# Fitting a minibinder to Mini-ribonuclease 3

The surface this binder covers on Mini-ribonuclease 3, from a Syntrophomonadaceae bacterium, is mostly helical, with loops around its edges. It mixes tyrosines and oily side chains with both acidic and basic residues.

The target sequence, which may be one domain of the protein: MPEIPPGTDPNQYPPLVLAYIGDAVYELMVRTHILTSGHRRLRSMHLEAVEMVKAENQARFVRQIMEELSPEERDMVRRGRNSRSTPPKNADLQAYRMSTGFEALLGYLYITGNHERLRYVVNRAWGDA

The starting minibinder, 63 residues long: MGDYTEEYMEMIARFFERNPPEGPLEWGVAEIAYERLLELVPDRARRLARRVRRNFRRLLASR

Predicted complex (target, then binder):
Amino acid sequence: MPEIPPGTDPNQYPPLVLAYIGDAVYELMVRTHILTSGHRRLRSMHLEAVEMVKAENQARFVRQIMEELSPEERDMVRRGRNSRSTPPKNADLQAYRMSTGFEALLGYLYITGNHERLRYVVNRAWGDA
Amino acid sequence: MGDYTEEYMEMIARFFERNPPEGPLEWGVAEIAYERLLELVPDRARRLARRVRRNFRRLLASR
Repeated sequence: MPEIPPGTDPNQYPPLVLAYIGDAVYELMVRTHILTSGHRRLRSMHLEAVEMVKAENQARFVRQIMEELSPEERDMVRRGRNSRSTPPKNADLQAYRMSTGFEALLGYLYITGNHERLRYVVNRAWGDA
Repeated sequence: MGDYTEEYMEMIARFFERNPPEGPLEWGVAEIAYERLLELVPDRARRLARRVRRNFRRLLASR
């Protein structure tokens, strides 16, 4: 397990940088979830992955678990939500901002080595726990 | 592209340089982040992406 090197205090990263890392983390978790969820045709797996990574669905996922988050975790969601991000054209702005908050939280948990909490949060968001 | 300034991209690249992946999960995250960094960078930031890739391949070879 890697140690956090000097100068890598996760609170020194802008929320958008954390969200970038969290986006990659979430994508990996979605891919892993789909591959381990039983026998499915490739088209069905692709459609499920698209749905799970959509901003509107990410926003719904994090909203469902907000009461289970610690104050520190809720703060990370708020900071990502309030970041200055440019949504895709025609996107639901509130959903896009909330999905950025979710990804910032996941990036934060990943960087700080809280991988067990990271898996728990995502599984609860999906309703699996 | 407007959300991810060159400064932010450098922070991302430096994070992966300083925190080399040690297991399959961390490897997968780094590969996804690296692929997306290449999709977002202007030509002038290409050296940063190549630096991340070089460090990444060095860690792979040491496994």

On the target, a helical stretch from Leu16 to Leu28 supplies much of the site, including Val17, Tyr20, Ile21 and the acidic pair Asp23 and Glu27. Tyr96, Tyr110 and His115 also sit in helices, while loops contribute Tyr13, Pro14, Arg84 and Thr86.

All structures here are computed, and every effect on binding is an estimate that has not been tested in the lab. Each variant is compared with the parent sequence, meaning the best design so far. The first parent is the starting minibinder, which cannot be placed on the target with confidence.

1. N19L puts leucine in place of an asparagine in the loop after the binder's first helix, and the modelled interaction gets weaker. The substitution trades a polar amide for an oily side chain of similar size. Neither design has a reliable position on the target, so contacts cannot explain the difference. Asn19 stays.

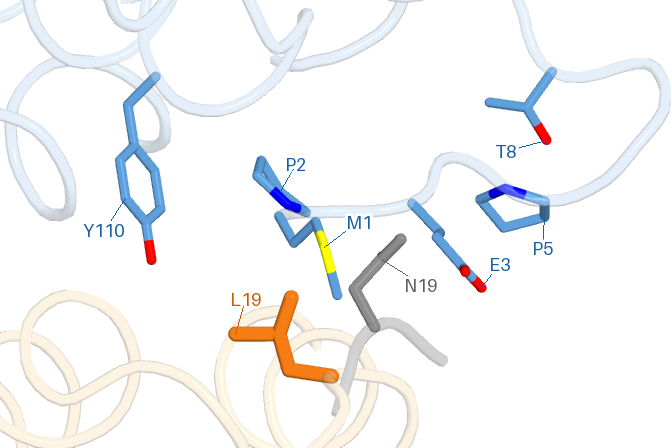
N19L, with the old side chain in gray, the new one in orange and target residues, including Met1, Pro2, Glu3 and Tyr110, in blue. Each close-up shows one of several predicted models, with close polar atoms joined by dashes; some don't hold up in repeat predictions, and the text doesn't count them.

2. R58E reverses a charge in the binder's third helix, making the modelled interaction stronger. The binder now has a credible placement, although Glu58 makes no consistent contact with the target. This end of the binder is crowded with arginines, so a glutamate may ease repulsion and steady the helix. R58E enters the parent sequence.

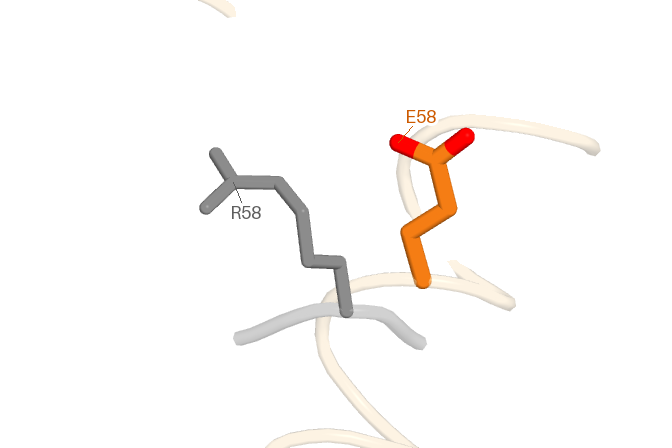
R58E, with no target residue near enough to be drawn.

3. With N19V, which puts valine in the loop after the first helix, the modelled interaction becomes much weaker. The parent's Asn19 only grazes target Pro2 and Glu3, yet the variant can no longer be placed reliably. Such faint contacts hardly account for the loss. Asparagine adopts backbone shapes that valine handles poorly, so the loop itself may suffer. The substitution is dropped.

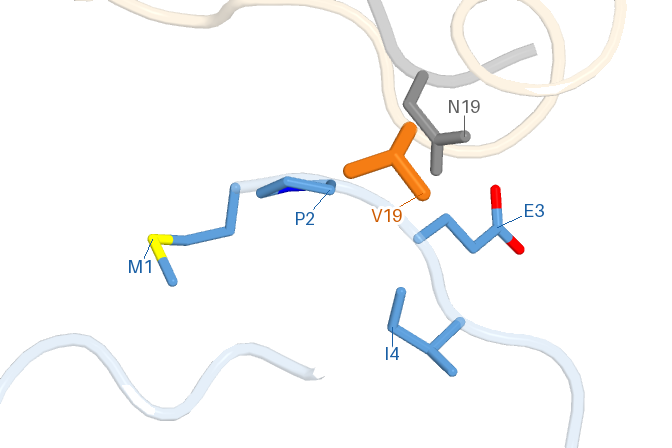
N19V laid onto the parent's pose, beside target Met1, Pro2, Glu3 and Ile4.

4. Y4I replaces a tyrosine in the binder's opening loop with isoleucine, and it weakens the modelled interaction. Tyr4 rests against target Leu16 and Tyr20 and forms a hydrogen bond to the backbone of Leu16. Isoleucine is hydrophobic but has neither the ring nor the hydroxyl, which may be why the variant's position becomes uncertain. The parent keeps Tyr4.

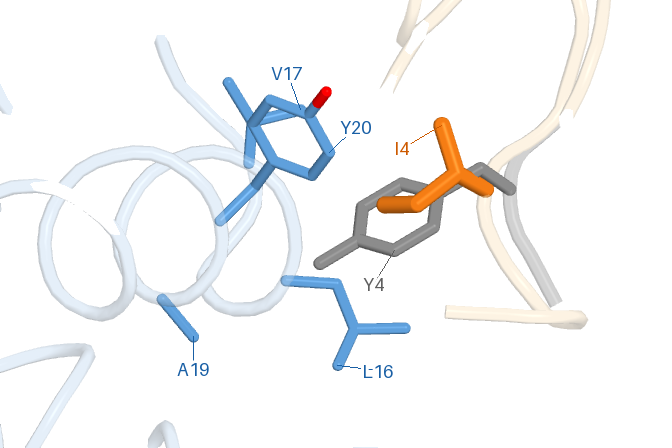
Y4I with target Leu16, Val17, Ala19 and Tyr20.

5. E26H, from glutamate to histidine in the second helix, gives a weaker modelled interaction. In the parent, Glu26 touches target Met1 and hydrogen-bonds to its backbone. Histidine lacks the negative charge and presents its polar atoms differently, which could disturb that arrangement, but the variant's placement is too doubtful to read new contacts from. Glu26 is retained.

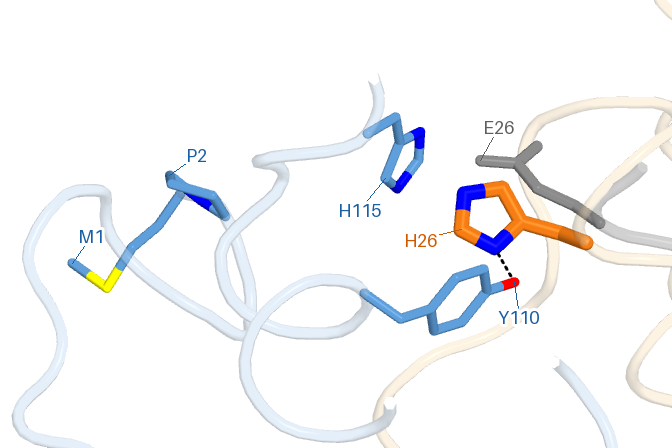
E26H near target Met1, Pro2, Tyr110 and His115.

6. Y8E exchanges a tyrosine in the first helix for glutamate, and the modelled interaction gets stronger. Tyr8 lies against target Pro14, Leu16 and Val17. Glu8 keeps only the Val17 contact from that set, but adds a salt bridge to target Arg84. Nearby, binder Asp3 trades its hydrogen bond to target Thr86 for a backbone hydrogen bond with Arg84, and binder Ile12 meets target Val17. Pairing with the arginine appears to be worth more than the ring's broader coverage. The parent sequence is now Y8E/R58E.

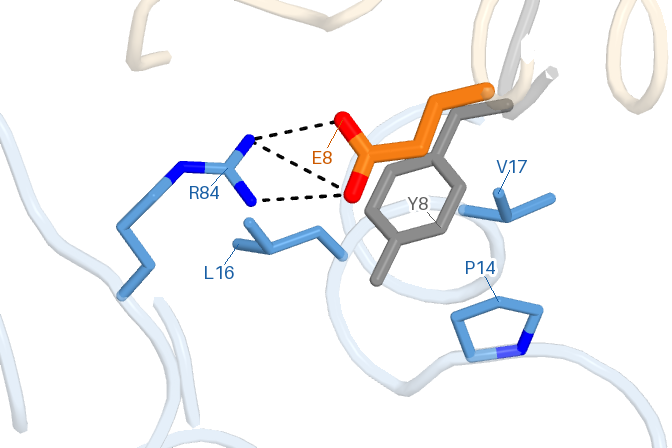
Y8E with target Pro14, Leu16, Val17 and Arg84.

7. Y4A cuts the opening loop's tyrosine back to alanine, leaving the modelled interaction weaker. Ala4 has no lasting contact with the target, so its packing against Leu16 and Tyr20 is gone, along with the hydrogen bond. Its neighbours also shift: binder Met1 moves from target Asp23 to Ala19, and binder Asp3 leaves target Arg84 for Ser85 and Thr86. Taken with Y4I, this suggests that tyrosine anchors the loop, though neither variant separates the ring's role from the hydroxyl's. Tyr4 stays.

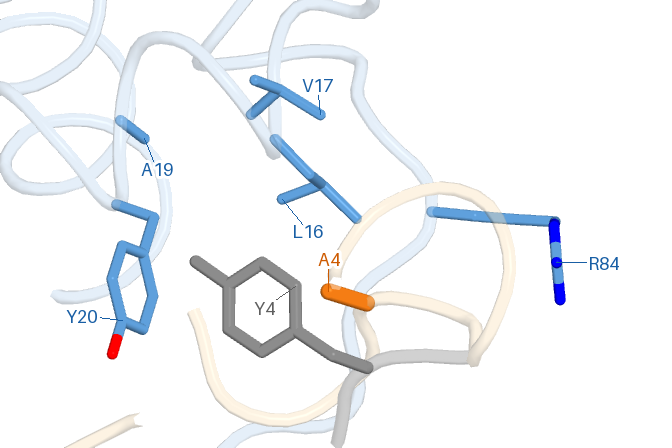
Y4A among target Leu16, Val17, Ala19, Tyr20 and Arg84.

8. T5S turns the threonine just before the first helix into serine, and the modelled interaction weakens sharply. Thr5 merely brushes target Arg84, yet removing its methyl group leaves the binder without a dependable placement. The contacts do not explain this. Threonine may help set the backbone where the loop enters the helix, and it remains in the parent.

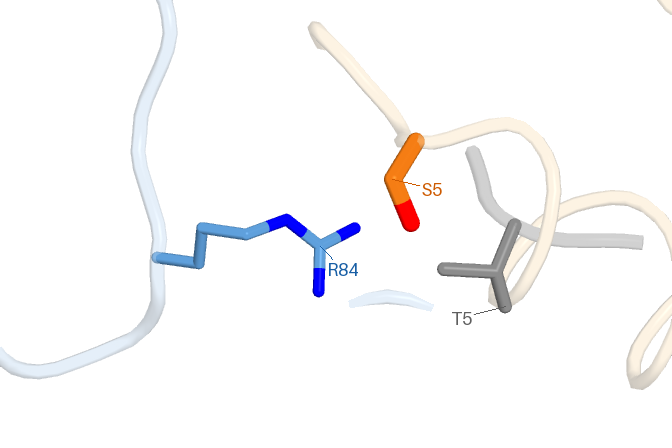
T5S laid onto the parent's pose, with target Arg84.

9. R14A replaces an arginine in the first helix with alanine, and the modelled interaction becomes much stronger. Neither side chain makes a persistent contact with the target. The only gain is between binder Asp3 and target Thr86, which seems too little to explain so large an effect. Alanine favors helices and removes a positive charge, so it may stabilize the segment that presents binder Glu8, Met11 and Phe15. The parent sequence becomes Y8E/R14A/R58E.

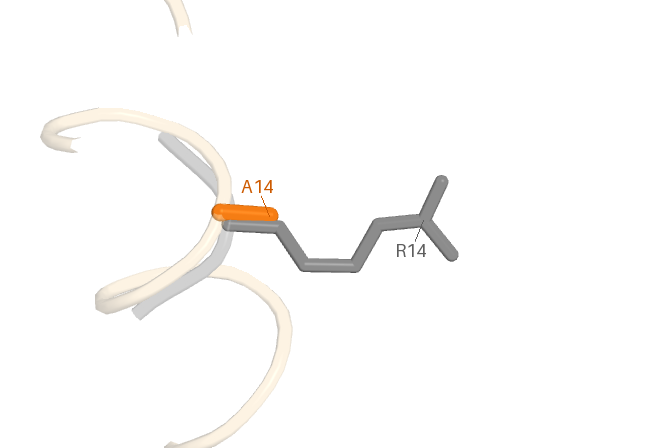
R14A, with no target residue within drawing distance.

10. T5S, now made in the parent carrying Ala14, produces a much weaker modelled interaction. This time the variant can be placed, and Ser5 skims target Arg84 just as threonine does. Binder Asp3, however, loses its contact with target Thr86. A large loss in both backgrounds supports the idea that threonine's branched side chain helps shape the opening loop. Thr5 is kept.

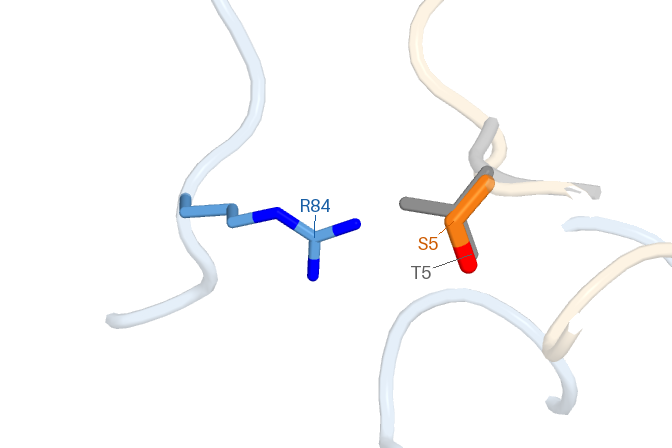
T5S beside target Arg84.

11. E22D shortens an acidic side chain in the loop between the first two helices, and the modelled interaction comes out far weaker. Neither glutamate nor aspartate holds on to the target here, so the contacts offer no explanation. The charge is unchanged, but aspartate has different backbone preferences and might alter this proline-rich turn. The parent retains Glu22.

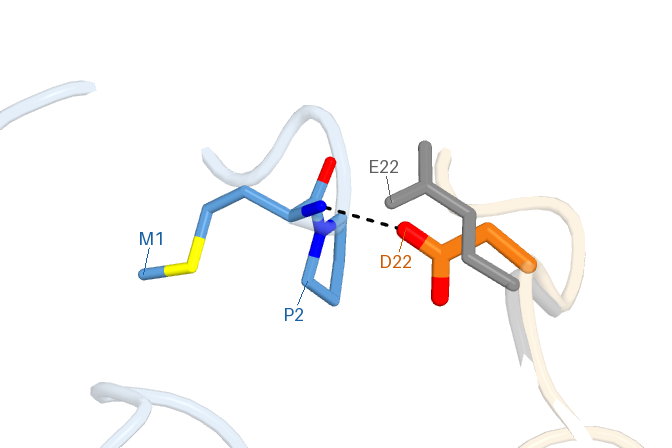
E22D with target Met1 and Pro2.

12. R36W puts tryptophan in place of an arginine in the second helix, greatly weakening the modelled interaction. Arg36 lies along target Tyr20 and Asp23 and forms salt bridges with Asp23 and Glu27. Its long, flexible chain and positive tip suit a site where a ring adjoins acidic residues. Tryptophan is bulky and neutral, so it cannot make those bridges, a likely reason that the variant has no trustworthy placement. Arg36 stays.

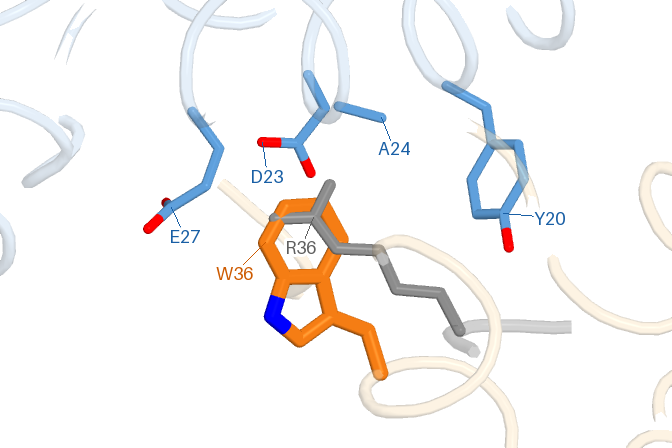
R36W with target Tyr20, Asp23, Ala24 and Glu27.

13. After I12V trims one carbon from an isoleucine in the first helix, the modelled interaction is much weaker. Val12 still touches target Tyr20, and binder Met9 now reaches that ring too. Elsewhere, binder Tyr4 loses its hydrogen bond to the backbone of target Leu16, while binder Asp3 and Phe16 part from target Thr86 and Ile21, respectively. Isoleucine may act as a spacer that seats the helix, so a smaller residue can keep its own contact while costing others theirs. Ile12 is retained.

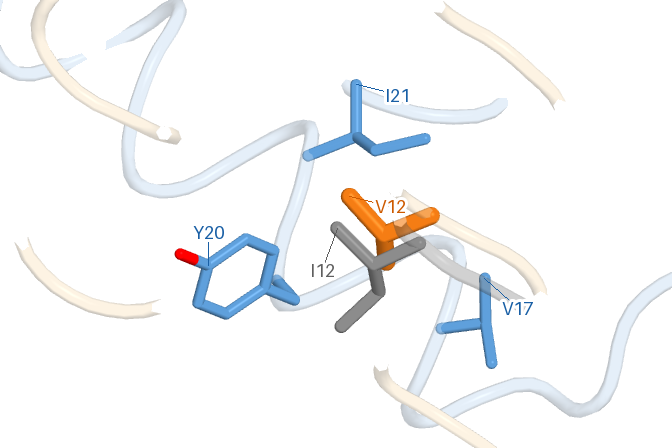
I12V beside target Val17, Tyr20 and Ile21.

14. I32R swaps an isoleucine in the second helix for arginine, and the modelled interaction gets far weaker. Ile32 nestles against target Ala24, Glu27 and Leu28. Arg32 gains a salt bridge with Glu27, but gives up Leu28 and brings its positive charge close to target Arg31. Binder Arg36 loses its own bridge to Glu27, and binder Met11 and Leu40 lose touch with target Val17 and Tyr20, respectively. The new charge pair seems to displace an existing one while disrupting hydrophobic packing. The parent keeps Ile32.

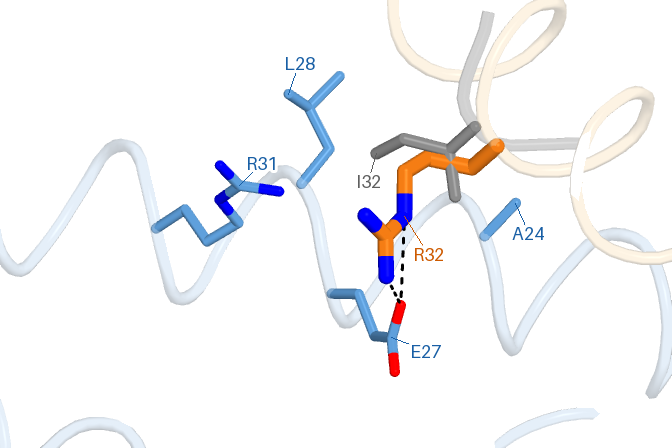
I32R with target Ala24, Glu27, Leu28 and Arg31.

15. L25D changes a leucine near the start of the second helix to aspartate, and a much weaker modelled interaction results. Leu25 sits against the rings of target Tyr110 and His115, whereas Asp25 makes only glancing contact with target Leu28. Binder Phe16 also separates from target Ile21, and binder Leu40 from target Tyr20. A short, charged side chain probably cannot cover those rings as leucine does, and the disturbance appears to spread. Leu25 stays.

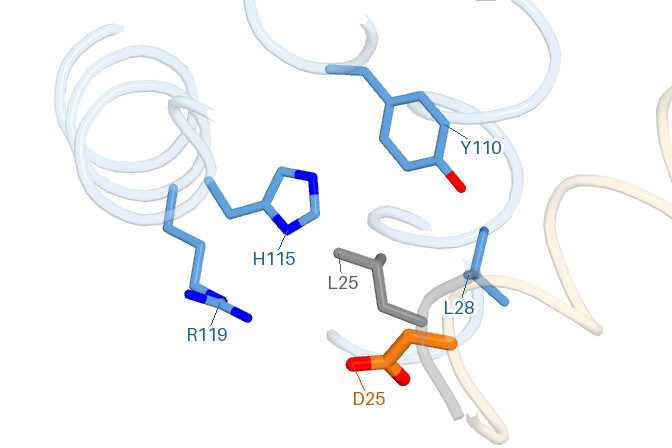
L25D among target Leu28, Tyr110, His115 and Arg119.

16. N19V brings valine into the loop of the current parent, and the modelled interaction weakens greatly. Asn19 lightly touches target Glu3, and Val19 has no sustained target contact, a difference too small to explain the result. Leucine and valine both fare worse at this position, which suggests that the loop benefits from asparagine's polarity or backbone preferences. The substitution is not carried forward.

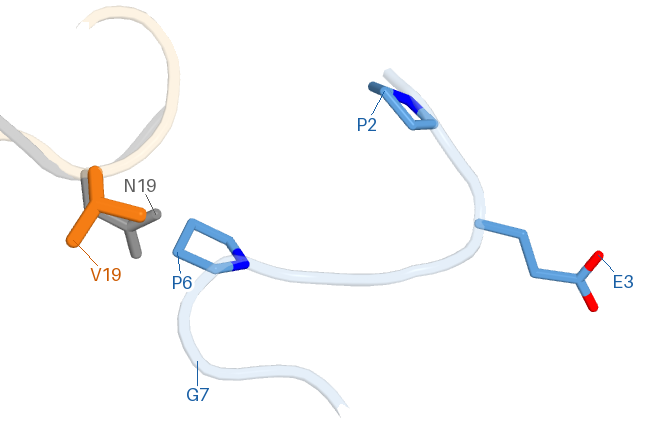
N19V near target Pro2, Glu3, Pro6 and Gly7.

The best design overall is variant 9, Y8E/R14A/R58E. Its modelled interaction is much stronger than that of the starting minibinder, and its interface is predicted with confidence.

Its sequence: MGDYTEEEMEMIAAFFERNPPEGPLEWGVAEIAYERLLELVPDRARRLARRVRRNFRELLASR

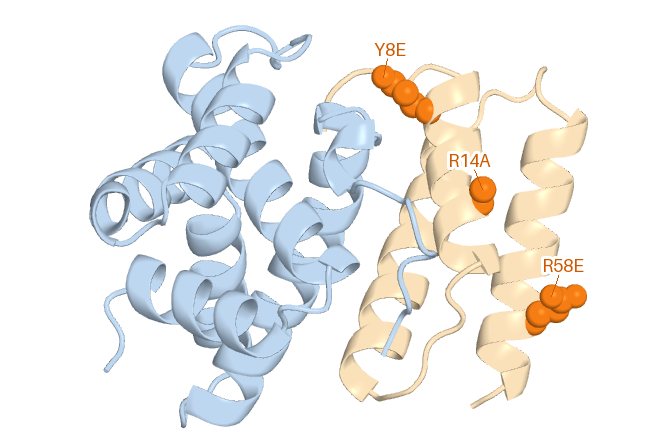
The whole final complex, with the target in pale blue, the binder in pale orange and the Y8E/R14A/R58E side chains as orange spheres.

The predictions favor a binder that surrounds target Tyr20, here with Tyr4, Ile12, Arg36, Leu37 and Leu40. Binder position 4 does best with tyrosine, which both packs and hydrogen-bonds, and position 12 with the full bulk of isoleucine. Hydrophobic side chains extend the interface: binder Ile32 covers target Ala24 and Leu28, and binder Leu25 covers target Tyr110 and His115. Binder Phe15 also meets target Tyr13, Ile21, Tyr110 and Ile111, though no variant tests it.

Charges are favored where they have a suitable partner, with binder Glu8 facing target Arg84 and binder Arg36 facing target Asp23 and Glu27. Away from direct contact, the models prefer alanine at binder position 14 and glutamate at 58 to the original arginines. They argue against putting charge at hydrophobic positions 25 and 32, against giving up the positive charge at 36, and against assuming that the binder's loop residues Thr5, Asn19 and Glu22 are free to change because they have little or no contact with the target.